# A nanobody against a DUF35 domain-containing protein

A leucine in a helix near the target's C-terminus lay where all three CDR loops of the starting nanobody converged. The target was a DUF35 domain-containing protein from the Terrabacteria group. All structures and changes in binding described here were computed, not measured.

Target sequence: MPLEPTLRVEDLRAWRGTMPVVSRYTVGPAGERFLRALKDEARLLGTRCGRCGVTYLPGRLFCERCFDELTEWIEVGPAGTVEAVTTLHLGPDGSRLKQPVLLALIRLDGADTVLVHRLGGIGAGDAQIGLRVKPVYAKAEQRTGSILDIVHFTPA

Starting nanobody: QVQLVESGGGLVQAGGSLRLSCAASRSMLSFIHIGWYRQAPGKQRELVADIFLRVMINYADSVKGRFTIARDNAKNTAYLQMNSLKPEDTAVYYCNAADWEDPEDRLWGQGTQVTVSS

That leucine was L148. Numbering runs sequentially along each chain, without an antibody scheme. Each candidate carried one nanobody substitution and was compared with the parent, the best design up to that point.

## CDR2 and its contacts

F52->R, in CDR2, was predicted to be very harmful. The phenylalanine had rested against target H117, I147 and L148, whereas the arginine candidate could not be placed reliably. This largely nonpolar patch probably suited an aromatic ring much better than a flexible, charged chain.

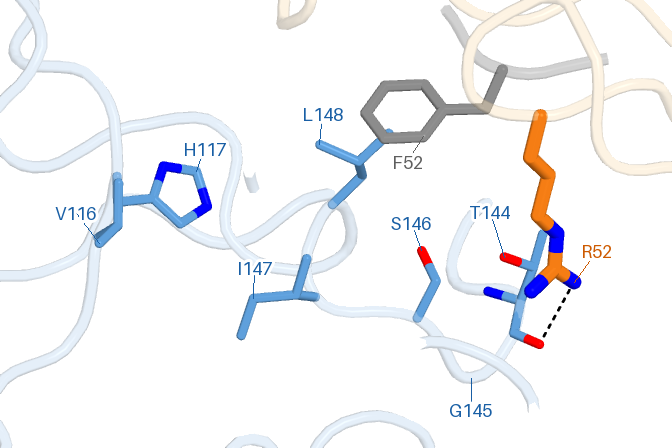
F52->R near target H117, I147 and L148, with the old side chain gray, the new one orange and target residues blue. Throughout, dashed lines are the polar contacts of just the one model drawn; only those that persist from model to model count as bonds in the text.

R54->G, in the same loop, was predicted to strengthen binding and was carried forward. The arginine had leaned on target P92, while glycine only grazed target W15. The nanobody shifted, its Q44 gaining a hydrogen bond to target K39 and its V55 leaving target V9. Shedding a long, charged side chain may have let it settle better.

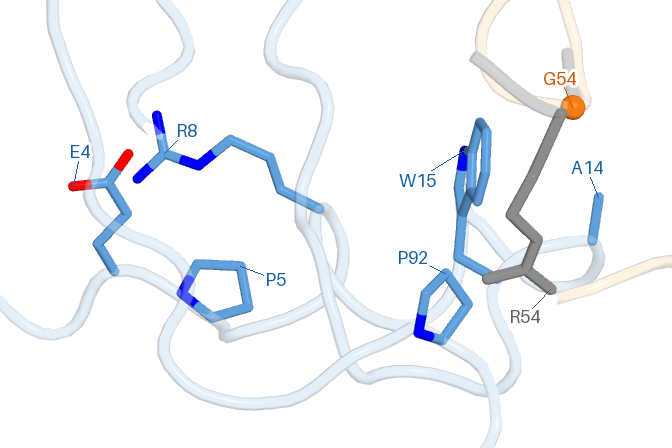
R54->G near target W15 and P92.

N58->Y, further along CDR2, was predicted to weaken binding. Asparagine had touched target A30 and hydrogen-bonded to its backbone; tyrosine met target L35 instead. The nanobody moved, and its L47 and D61 lost packing against target G145 and E32, respectively. The large phenol may have been awkward to accommodate.

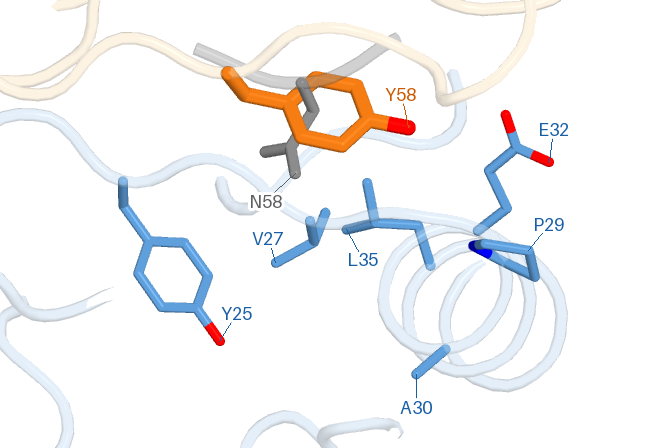
N58->Y among target P29, A30, E32 and L35.

N58->T was predicted to be harmless, though no improvement. Threonine only brushed target A30 and L35, without the backbone hydrogen bond. Losing that bond was therefore unlikely to be the whole reason for the tyrosine result.

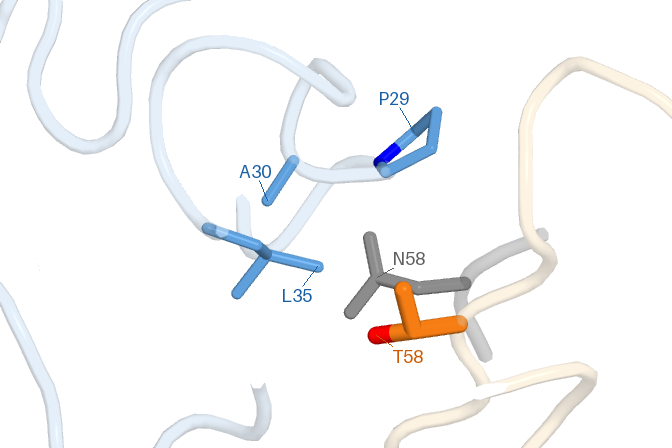
N58->T beside target P29, A30 and L35.

## CDR3 and the base of CDR2

E104->A, in CDR3, left predicted binding about the same. Glutamate had lain against target V151, which alanine scarcely reached, and a shift took nanobody L47 away from target G145. A valine offers a carboxylate no polar partner, so there may have been little to lose.

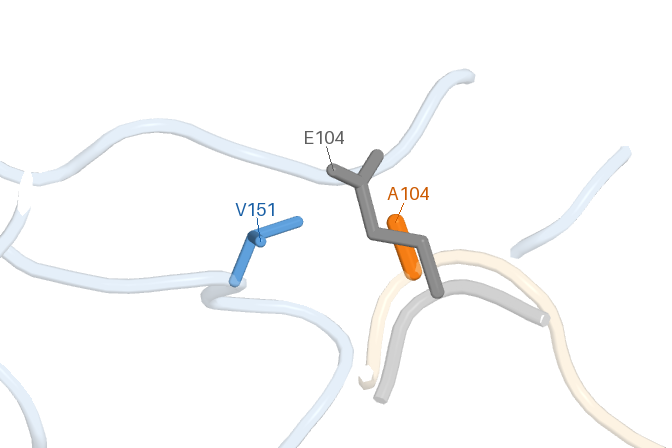
E104->A beside target V151.

D50->Q, at the base of CDR2, was predicted to weaken binding sharply. Aspartate had made only glancing contact with target S146, yet glutamine left the binding orientation uncertain. So faint a contact did not explain the result; the shorter side chain or its charge may have mattered to the loop's shape.

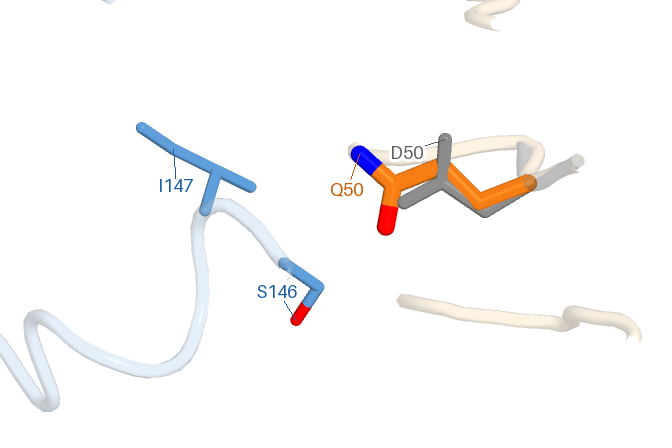
D50->Q near target S146 and I147, with the variant superimposed on the parent's pose.

W100->L, in CDR3, was predicted to be neutral. Tryptophan had spread across target W15, L88, P92, V101 and L103. Leucine kept W15 and V101 and added target L97, while nanobody F52 lost contact with target L148. This hydrophobic surface apparently accepted a smaller nonpolar group.

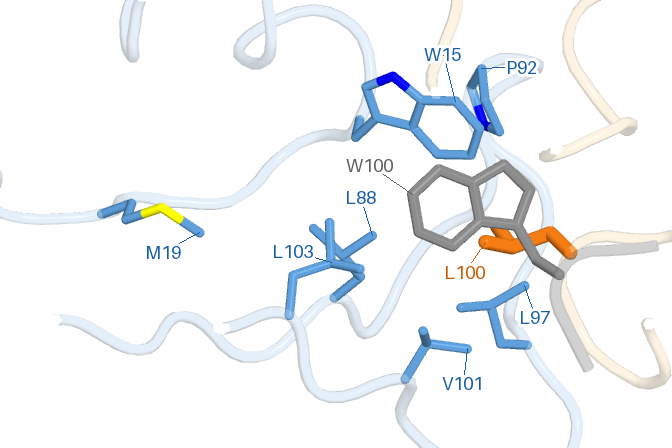
W100->L among target W15, L88, P92, L97, V101 and L103.

For the neighbouring E101->L, the prediction was a severe loss of binding. Glutamate had nestled against target L97 and K98 and hydrogen-bonded to the K98 backbone. With leucine, whose side chain cannot form such a bond, no dependable complex emerged. The polar link may have anchored CDR3.

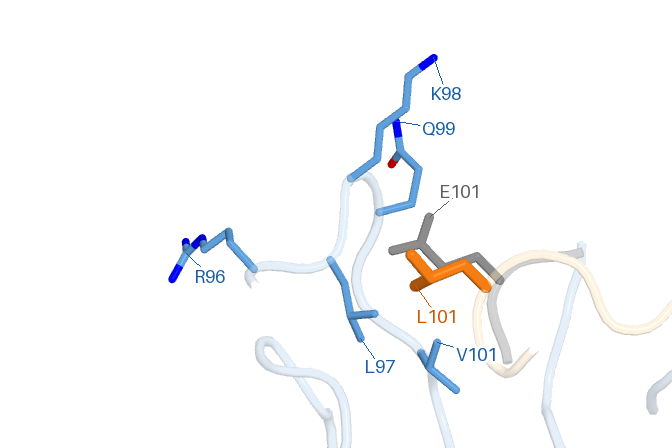
E101->L near target L97, K98 and Q99, with the variant superimposed on the parent's pose.

## Where CDR1 meets CDR2

G54->N, in CDR2, made little difference to predicted binding. Where glycine had skimmed target W15, asparagine reached target P92, and nanobody L47 lost target G145. Since arginine had also touched P92, the earlier gain probably came from removing its length or charge, with no special need for glycine.

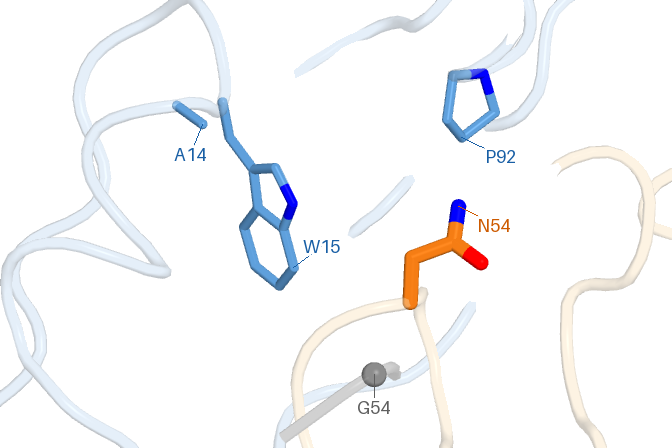
G54->N near target A14, W15 and P92.

L29->R, in CDR1, was predicted to be harmless. Both side chains lay against target P92 and D93, although the nanobody shifted and its R106 lost packing with target T144. A positive charge beside an aspartate might seem attractive, but no salt bridge appeared.

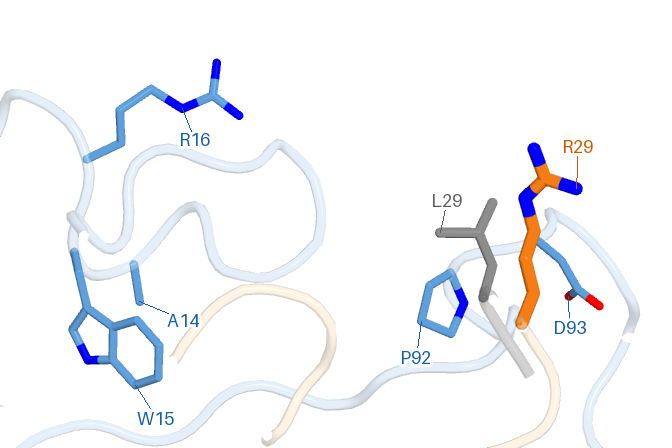
L29->R beside target P92 and D93.

With L29->F, predicted binding again held level. The ring kept the contacts with target P92 and D93. In the altered pose, nanobody I32 left target R118, L47 left target G145, and Q44 lost its hydrogen bond to target K39. Position 29 seemed indifferent to chemistry, and the Q44 bond looked dispensable.

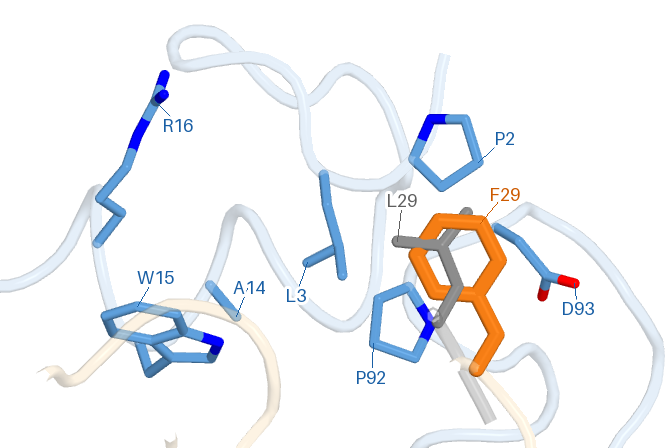
L29->F near target W15, P92 and D93.

L53->Y, in CDR2, was predicted to be strongly harmful. Leucine had fitted against target L103 and V116, with its backbone hydrogen-bonded to target W15. The tyrosine candidate found no convincing orientation. A long, rigid ring with a polar tip probably did not fit this nonpolar spot on the target's strands.

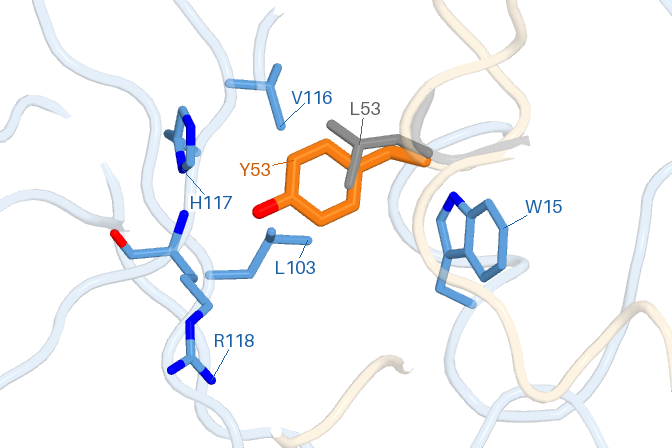
L53->Y among target W15, L103 and V116.

H33->Y, in CDR1, was predicted to be helpful, and this candidate became the parent. Tyrosine met the same target residues as histidine, S146 and L148. Nanobody L47 lost target G145 and S146, and W100 lost target L103. The contacts alone did not explain the gain, though a larger, more hydrophobic ring may have covered L148 better.

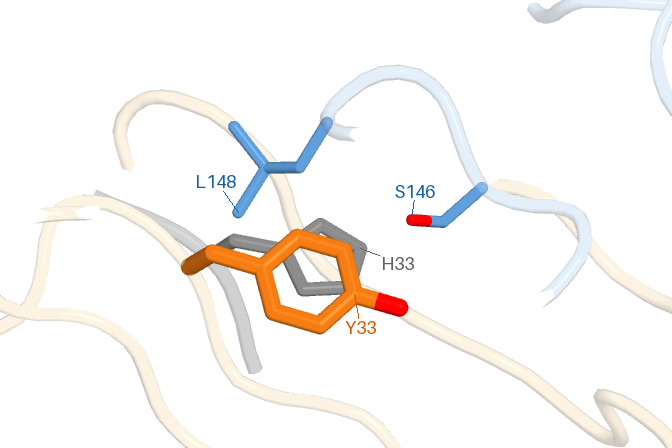
H33->Y against target S146 and L148.

## CDR3 and the far end of CDR2

E104->A, repeated in CDR3 of the new parent, was once more predicted to be neutral. Contact with target V151 again faded, and nanobody D61 no longer sat close to the like charge of target E32. Neither change seemed to count for much, and the glutamate stayed.

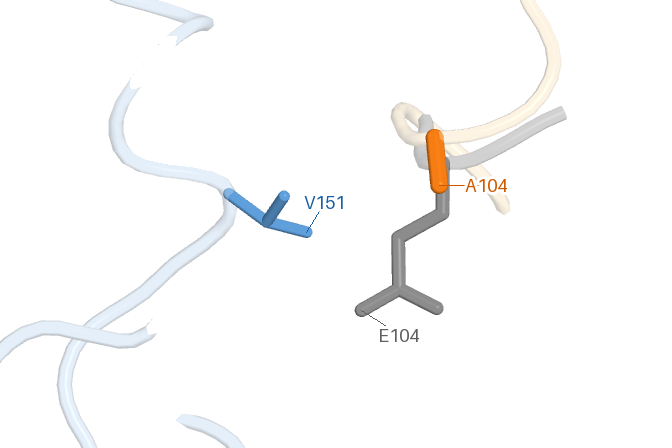
E104->A next to target V151.

E101->W, also in CDR3, was predicted to weaken binding. Despite its size, tryptophan only brushed target K98 and Q99, giving up glutamate's packing with target L97 and K98 and its hydrogen bond to the K98 backbone. Nanobody L47 regained target S146. Like leucine, tryptophan lacks a side-chain acceptor, which suggested that this loop needed a polar partner.

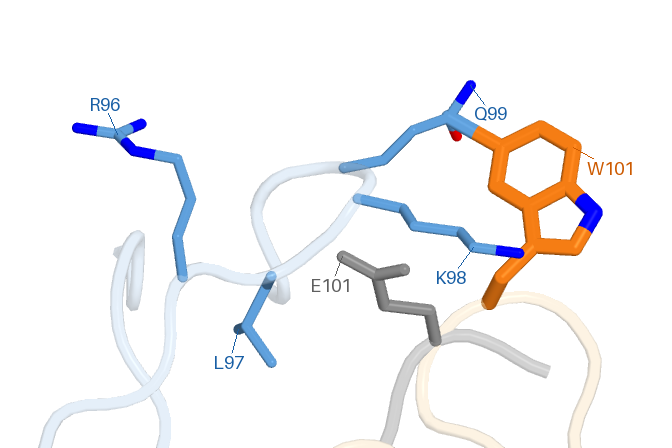
E101->W beside target L97, K98 and Q99.

N58->F, in CDR2, was predicted to be harmless. It exchanged asparagine's contacts with target P29 and A30, including the backbone hydrogen bond, for packing against target A30, E32 and L35. Nanobody L47 again picked up target S146. An aromatic ring could evidently fit, so tyrosine's hydroxyl may have been the earlier problem, although the two were tested in different parents.

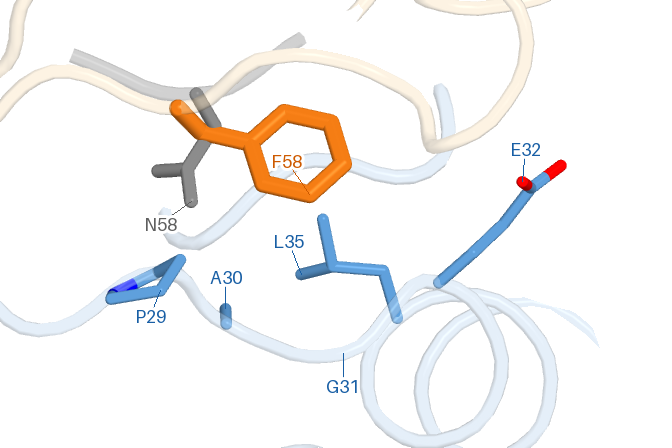
N58->F among target P29, A30, E32 and L35.

The adjacent I57->L left predicted binding essentially unchanged. Isoleucine had only just reached target P29, and leucine made no lasting contact in a shifted pose. The position appeared too peripheral for this change of shape to matter.

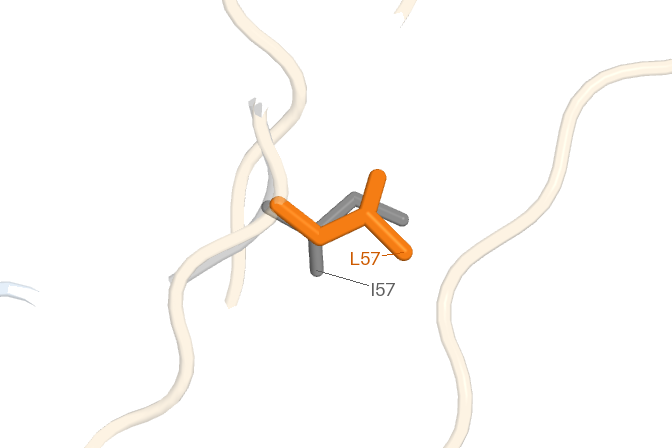
I57->L, with no target residue near enough to be drawn.

R106->W, in CDR3, was predicted to be harmful. Arginine had hydrogen-bonded to target T144 and lain against target L148; tryptophan touched both but lost the bond. Nanobody L53 also left target L103. New hydrogen bonds from nanobody D50, I57 and N58 to target Y25, S23 and T26, respectively, did not compensate. The T144 bond or the L53 packing may have been worth more.

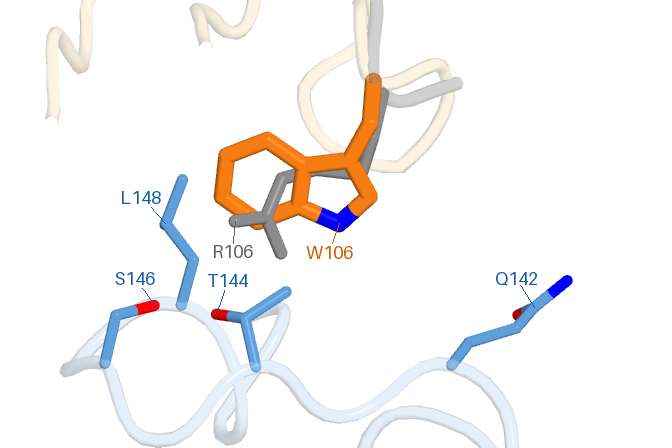
R106->W near target T144, S146 and L148.

## The whole interface

The best design combined R54->G and H33->Y. It was predicted to bind far better than the starting nanobody, with a confidently modelled interface.

Final nanobody: QVQLVESGGGLVQAGGSLRLSCAASRSMLSFIYIGWYRQAPGKQRELVADIFLGVMINYADSVKGRFTIARDNAKNTAYLQMNSLKPEDTAVYYCNAADWEDPEDRLWGQGTQVTVSS

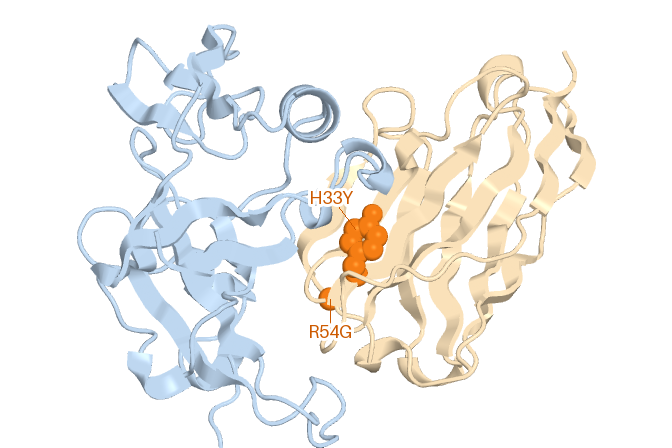
The final complex, with the target pale blue, the nanobody pale orange and side chains that differ from the start shown as orange spheres.

The predictions favored a hydrophobic centre: nanobody F52 against target H117, I147 and L148, a compact aliphatic L53 against target L103 and V116, and tyrosine at nanobody position 33 over target S146 and L148. Around it, they favored polar side chains, with nanobody E101 accepting a hydrogen bond from the target K98 backbone and R106 bonding to target T144. Nanobody D50 was best retained despite its faint contact, and position 54 did best with a small, uncharged residue.

Nanobody positions 29, 57, 100 and 104 tolerated the replacements tried, and 58 accepted threonine or phenylalanine, all without predicted gain. The predictions argued against arginine at 52 or 54, glutamine at 50, tyrosine at 53 or 58, and trading the hydrogen bonds at 101 or 106 for hydrophobic bulk.